How does a small protein hold on to a surface that is greasy in the middle and charged around the rim? That is the problem this site poses. The target is a WD domain, G-beta repeat, from Stratiformator vulcanicus. Its strand from Arg59 to Trp64 offers backbone for pairing, Val43, Cys44, Val53 and Leu61 form a largely nonpolar patch, and Arg51, Arg59, Lys62 and Asp48 bring charge.

Target sequence: MCFSPDGKRIVSGGGDWTLKVWDAESGQETLTLTGHTSSVYSVCFSPDGKRIVSGGYDRTLKVWNAQSE

The starting binder is an 80-residue minibinder. Its strand 2 pairs with the target strand, and its helix 2 lies over the nonpolar patch.

Starting binder sequence: MPRRRRRFRRIVRRMRRRVRRILRRYGLDVKVELIDPEEGEQPLSFYVNEPSLSELNPEDMHAMFSDIAEAYNEVLAEEQ

Modelled complex:
Amino acid sequence: MCFSPDGKRIVSGGGDWTLKVWDAESGQETLTLTGHTSSVYSVCFSPDGKRIVSGGYDRTLKVWNAQSE
Amino acid sequence: MPRRRRRFRRIVRRMRRRVRRILRRYGLDVKVELIDPEEGEQPLSFYVNEPSLSELNPEDMHAMFSDIAEAYNEVLAEEQ
């Protein structure tokens, strides 16, 4: 789990091989990121909050756009 | 061949080199393979066949992932 730099969002790795982004104040899920084919062991926001990096037991590192639309 | 696809492929190849350099800085001297996405760009994926990566201490892993994310922003800016 990781807070965005402004503290407004949280990203977490789910046991269902997805990443989920949440609004920290409301607790509502705002984004689901799919693509890993095994469990995610770590996630991090970029310092500017625009990217997420994740590492999975599928032996991949993935860089995601953290700006939902 | 569309110019946007060529530029995007240059971006991801530069990123592959940056990721390998960053991993090496954290003691992981391993090969990094690019996994090209289909149409659309998400996510940018790199295969790293190094089991010990998941075992880095949390502080090093956070710093390494942050460095990777920042490297992507730098590569995008260079390709403007």
């Amino acid at each position: 789990m990781c807070f965005s730099p402004d503290g407004k969002r949280i990203v977490s790795g789910g046991g269902d091989w997805t990443l989920k982004v949440w609004d920290a104040e409301s607790g509502q899920e705002t984004l689901t990121l799919t693509g890993h084919t095994s469990s995610v062991y770590s996630v991090c926001f970029s310092p500017d909050g625009k990217r997420i990096v994740s590492g999975g037991y599928d032996r991949t590192l993935k860089v995601w756009n953290a700006q939902s639309e | 061949m569309p110019r946007r696809r060529r530029r995007f492929r240059r971006i991801v190849r530069r990123m592959r080199r940056r990721v390998r350099r960053i991993l090496r800085r954290y003691g992981l001297d391993v090969k990094v393979e690019l996994i090209d996405p289909e149409e659309g760009e998400q996510p940018l994926s790199f295969y790293v066949n190094e089991p010990s990566l998941s075992e880095l201490n949390p502080e090093d892993m956070h710093a390494m992932f942050s460095d990777i994310a920042e490297a992507y922003n730098e590569v995008l800016a260079e390709e403007q």

All structures and binding outcomes here are computed, not measured, and only experiments could confirm them. Each variant is compared with the running best, which changes only when a variant is predicted to bind better.

Met64 lies in helix 2 of the binder and has no steady contact with the target. Would M64L help or hurt the interaction with the target?

Prediction: Neither, really; expected binding is about the same, and the running best stays. Leu64 has no steady contact either. Glu70 of the binder now rests on the target's Pro47, with no visible benefit. Swapping one nonpolar side chain for another away from the interface probably changes little.

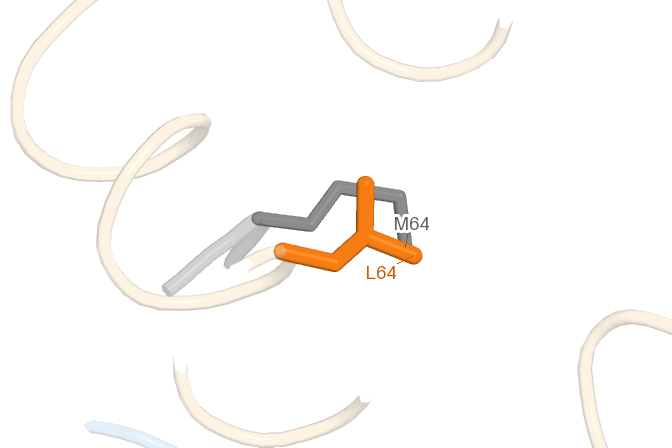
M64L in close-up, with the old side chain in gray and the new one in orange; target residues are blue in these views, but none is close enough to be drawn here. Here and below, any dashes link polar atoms that lie close in one sampled model; the text follows the consensus of the predictions, so the two can differ.

Ala69, also in helix 2, packs against the target's Ser46. If we make A69G, do we lose affinity?

Prediction: No, we gain it, and A69G joins the running best. Gly69 has only slight contact with the target's Ser46, Arg51 and Val53. Glu70 again meets Pro47, but M64L brings the same contact without a gain, so that alone is a poor explanation. Perhaps the smaller residue relieves crowding between helix and target.

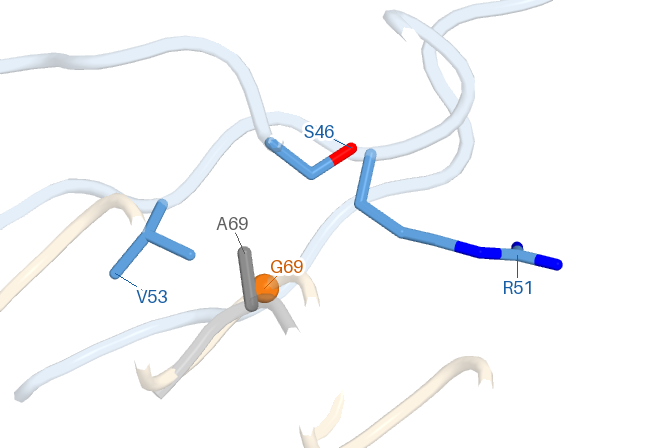
A69G in close-up, with the target's Ser46, Arg51 and Val53.

Glu50 sits in the loop after strand 2, where it just grazes the target's Arg59. What does E50K do to binding?

Prediction: Nothing notable; modelled binding holds steady, and the mutation is not kept. Lys50 grazes Arg59 just as lightly. Nearby, Asn49 loses its hydrogen bond to Arg59 and Ser54 loses Tyr41 and Tyr57, while the binder's Leu23 gains Leu61 and Ser52 gains both tyrosines. These losses and gains may roughly cancel.

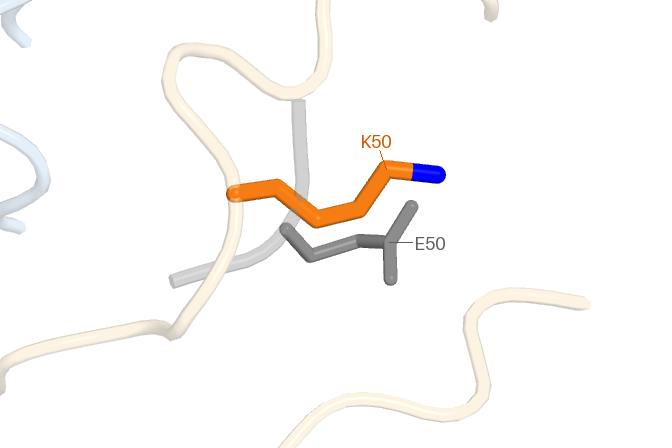
E50K in close-up; no target residue is close enough to be drawn.

Two mutations come together next. Pro51, in the same loop, has slight contact with the target's Arg59; Ser66, in helix 2, lies lightly against Cys44, Phe45, Ser46 and Pro47. Explain how P51G plus S66V changes binding to the target.

Prediction: It erodes binding, and the running best stays. Val66 packs on the target's Cys44 and Pro47, and Gly51 touches Arg59 as lightly as proline did, but Asn49 loses its hydrogen bond to Arg59. Glycine is more flexible than proline, so a looser loop may be to blame, though the pair is not separated here.

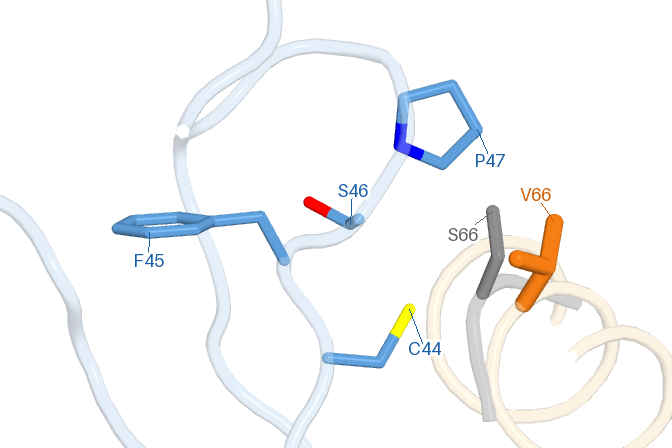
S66V in close-up, with the target's Cys44, Phe45, Ser46 and Pro47.

Tyr47 and Val48 are neighbors in strand 2. Tyr47 packs on the target's Arg59; Val48 bonds through its backbone to Arg59 and packs on Leu61. Would Y47Q with V48I help or hurt the interaction?

Prediction: Neither, really; the pair is modelled as about equal to the running best and is not adopted. Gln47 still packs on Arg59 and adds a hydrogen bond to its backbone, while Ile48 keeps both of valine's contacts. Asn49 loses its bond to Arg59. Isoleucine resembles valine in size and polarity, which probably helps it fit.

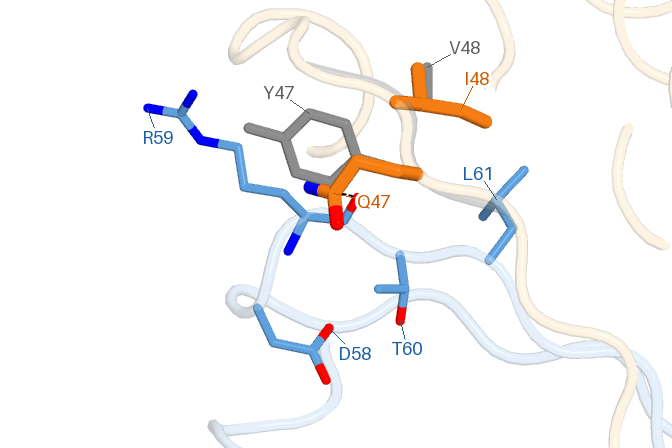
Y47Q and V48I in close-up, with the target's Asp58, Arg59, Thr60 and Leu61.

Now four mutations at once: M15A, F46Y, N49R and E70Y. Met15, in helix 1, grazes the target's Val63. Phe46, in strand 2, bonds through its backbone to Leu61. Asn49, in the loop, hydrogen-bonds to Arg59, and Glu70, in helix 2, packs on Pro47. If we make all four, do we lose affinity?

Prediction: Yes, affinity falls by a large margin, and the running best stays. Tyr46 keeps the backbone bond and packs on the target's Leu61, and Tyr70 still packs on Pro47. Ala15 and Arg49 have no steady contact, and Val48 loses Leu61. Arg49 brings positive charge toward the positive Arg59, a plausible part of the problem, but the four cannot be told apart.

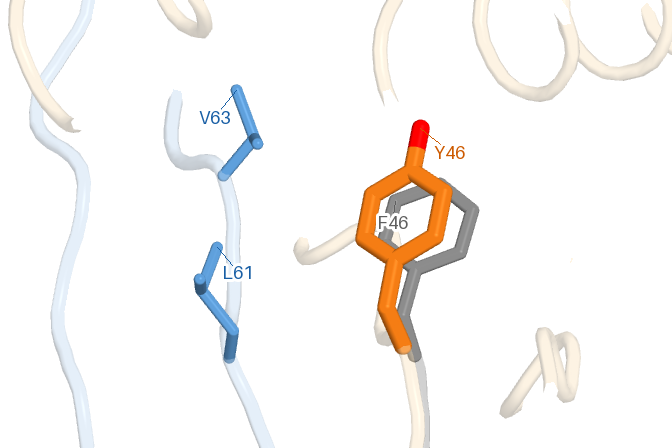
F46Y in close-up, with the target's Leu61 and Val63.

Leu44 opens strand 2, and its backbone bonds to the backbone of the target's Val63. What does L44K do to binding?

Prediction: It weakens binding severely, and the mutation is dropped. The model finds no trustworthy placement for the binder, so there are no new contacts to read. A charged side chain may be a poor neighbor for nonpolar Val63.

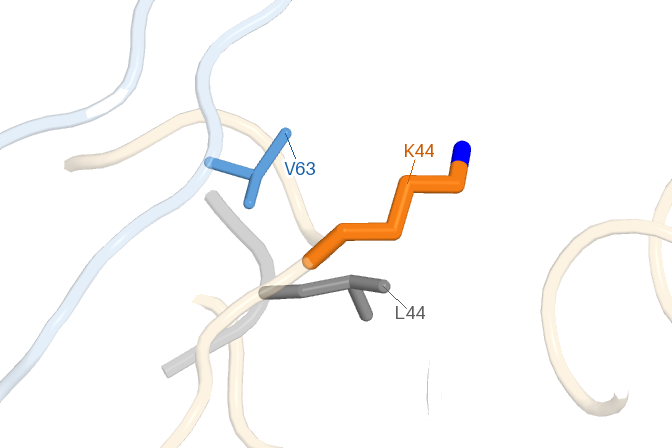
L44K in close-up, with the target's Val63.

Another four arrive together: S45F, S54W, M61Y and Y72W. Ser45, in strand 2, hydrogen-bonds to the target's Lys62. Ser54, in the loop, packs on Tyr41 and Tyr57. In helix 2, Met61 packs on Tyr41 and Ser42, and Tyr72 on Arg51 and Val63. Explain how this set changes binding.

Prediction: It erodes binding badly, and the running best stays. Again the modelled complex is too uncertain to give contacts. Large aromatic rings replace two small serines, so crowding is a fair suspicion, but no single mutation can be blamed.

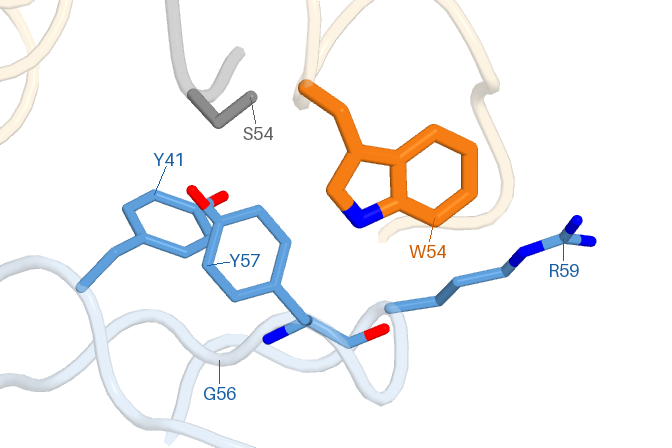
S54W in close-up, with the target's Tyr41, Gly56, Tyr57 and Arg59.

Val48 still pairs with the target's Arg59 and packs on Leu61. His62, in helix 2, lies lightly against Met1, Ser42, Val43 and Cys44. Would V48F together with H62K help or hurt?

Prediction: Hurt; binding is expected to weaken, and neither mutation is kept. Yet Phe48 keeps the backbone bond and packs on the target's Thr60 and Leu61, and Lys62 of the binder hydrogen-bonds to the backbone of Met1. The contacts do not explain the loss.

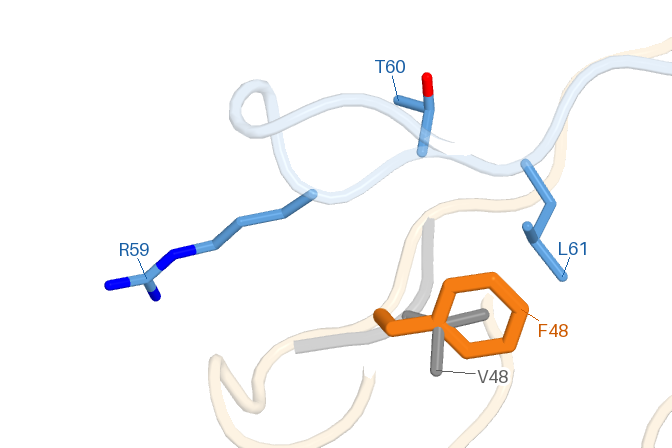
V48F in close-up, with the target's Arg59, Thr60 and Leu61.

Ser54 packs on the target's Tyr41 and Tyr57. Phe65, in the middle of helix 2, covers Ser42, Val43, Cys44, Val53, Ser54, Gly55 and Leu61. If we make S54P and F65L, do we lose affinity?

Prediction: No, we gain it, and both mutations enter the running best. Pro54 keeps both tyrosines. Leu65 touches less, holding Ser42, Val43, Cys44 and Val53, so contact count is not the whole story. A smaller nonpolar side chain may fit the patch with less strain, though the two mutations share the credit.

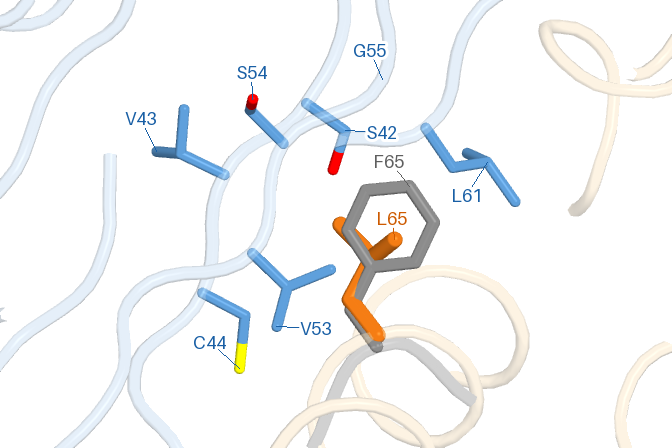
F65L in close-up, with the target's Ser42, Val43, Cys44, Val53, Ser54, Gly55 and Leu61.

Tyr47 still packs on the target's Arg59. What does Y47I do to binding?

Prediction: Nothing notable; computed binding holds steady, and tyrosine stays. Ile47 makes only light contact with Arg59 and Thr60. The packing on Arg59 seems to contribute little.

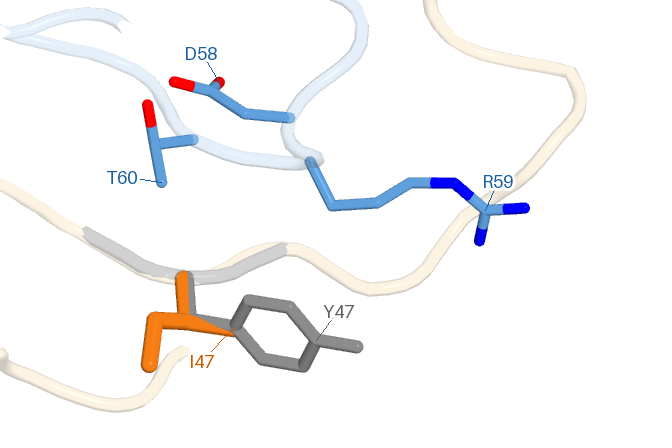
Y47I in close-up, with the target's Asp58, Arg59 and Thr60.

The same tyrosine changes again, now alongside Glu70, which packs on the target's Pro47. Explain how Y47R with E70D changes binding.

Prediction: It leaves binding as is, and the running best is unchanged. Arg47 lies lightly against Asp58, Arg59 and Thr60, and Asp70 still packs on Pro47. One opposite and one like charge near Arg47 may offset each other.

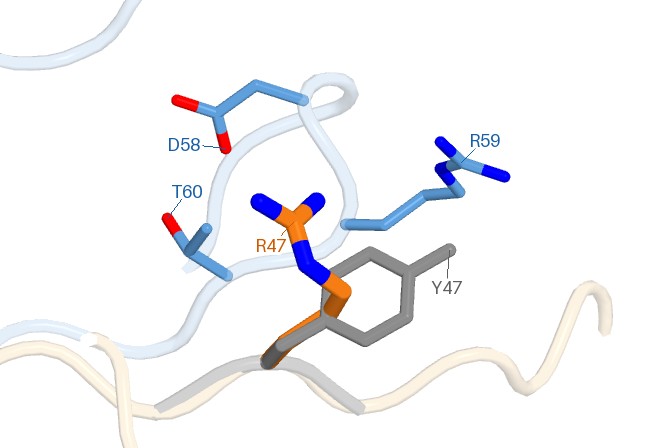
Y47R in close-up, with the target's Asp58, Arg59 and Thr60.

Glu70 keeps its place on the target's Pro47. Would E70R, which reverses its charge, help or hurt?

Prediction: Neither, really; modelled binding is about the same, and glutamate stays. Arg70 packs on Pro47 too. Proline is uncharged, so the sign of the charge facing it probably matters little.

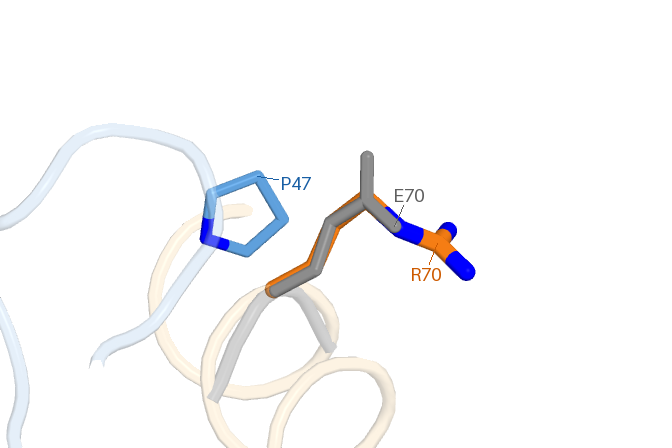
E70R in close-up, with the target's Pro47.

Phe46 bonds through its backbone to the target's Leu61, and Leu65 packs on Ser42, Val43, Cys44 and Val53. If we make F46E and L65F, do we lose affinity?

Prediction: Yes, affinity falls steeply, and the running best stays. No reliable pose emerges, so no contacts can be compared. Phe65 served in an earlier running best, which points suspicion at Glu46, a charged residue beside nonpolar Leu61. The pair is not separated, however.

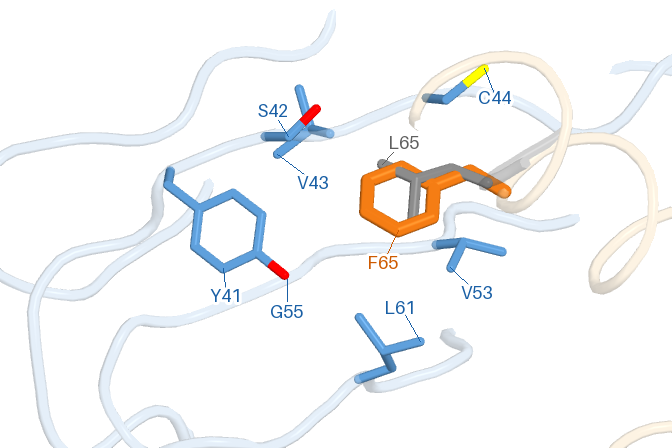
L65F in close-up, with the target's Tyr41, Ser42, Val43, Cys44, Val53, Gly55 and Leu61.

Ser45 hydrogen-bonds to the target's Lys62, and Ser66 lies lightly against Cys44, Phe45, Ser46 and Pro47. What does S45L with S66T do to binding?

Prediction: It weakens binding greatly, and neither mutation is kept. Leu45 bonds through its backbone to Val63 and packs on Val63, Trp64 and Asn65, but the bond to Lys62 is gone. Thr66 only grazes Cys44, and the binder's His62 loses Cys44. Leucine cannot replace serine's polar side chain, which may be costly beside a lysine.

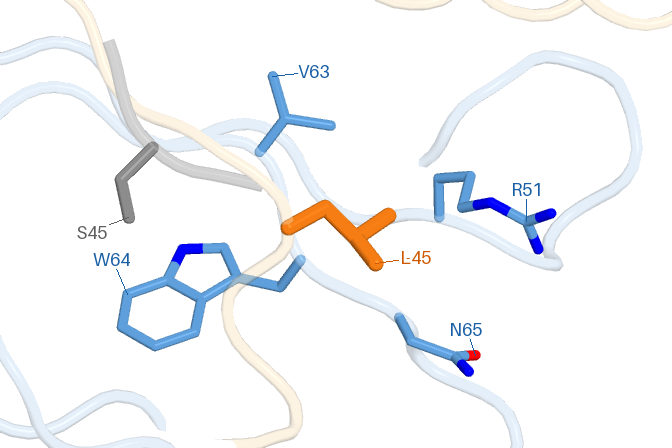
S45L in close-up, the old binder laid onto the new pose, with the target's Arg51, Val63, Trp64 and Asn65.

Four helix 2 mutations come together: M61R, S66V, N73E and E74R. Met61 packs on the target's Tyr41 and Ser42, Ser66 has its light contacts around Cys44, Asn73 hydrogen-bonds to Asp48 and Arg51, and Glu74 touches nothing steadily. Explain how the set changes binding.

Prediction: It boosts binding, and all four are carried forward. Arg61 packs on Tyr41 and Val66 on Cys44. Glu73 hydrogen-bonds to Ser46 and the backbone of Asp48, despite sitting near that residue's like charge. Arg74 still has no steady contact. Leu65 trades Cys44 for Ser54. Val66 gives nonpolar cover to Cys44, a likely but unproven contributor.

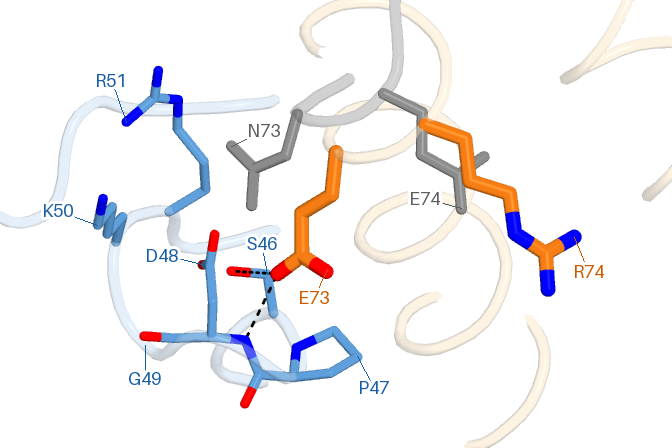
N73E and E74R in close-up, with the target's Ser46, Pro47, Asp48, Gly49, Lys50 and Arg51.

Which design comes out best overall? It is this last one, carrying A69G, S54P, F65L, M61R, S66V, N73E and E74R, and it is predicted to bind far better than the start.

Final binder sequence: MPRRRRRFRRIVRRMRRRVRRILRRYGLDVKVELIDPEEGEQPLSFYVNEPSLPELNPEDRHAMLVDIGEAYERVLAEEQ

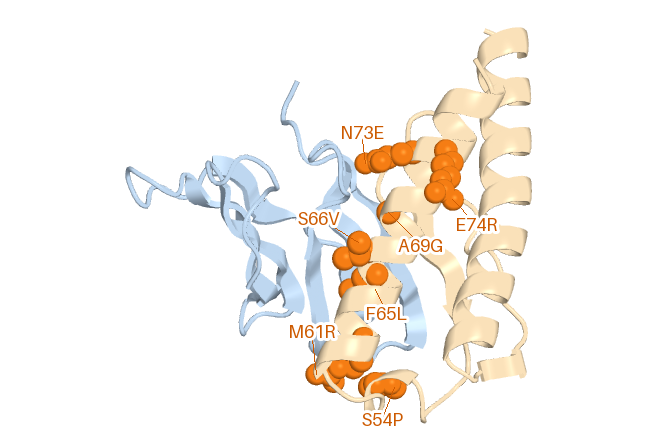
The whole final complex, with the target in pale blue, the binder in pale orange, and the side chains that differ from the start as orange spheres.

What, then, does this target want from a binder? The predictions favor a strand, residues 44 to 48, paired with the target's Arg59 to Val63. Leucine is favored at 44, where lysine fails on its own. Serine at 45 suits Lys62; both variants with a large nonpolar residue there do badly, though always in company. Phenylalanine at 46 is the safe choice, with glutamate under suspicion. Position 47 is forgiving, and at 48 valine or isoleucine seems safer than phenylalanine.

On helix 2, the predictions favor glycine at 69 and a medium-sized nonpolar residue at 65, facing Val43 and Val53. Position 70 tolerates either charge against Pro47. Valine at 66 appears in one weaker and one stronger variant, so its value depends on company or remains unsettled. Proline at 54 suits the two tyrosines, but its share of the gain is unknown, as are the separate shares of Arg61, Glu73 and Arg74. Best avoided are charge within the paired strand at 44 and probably 46, bulk at 45, and, more tentatively, arginine at 49 near Arg59.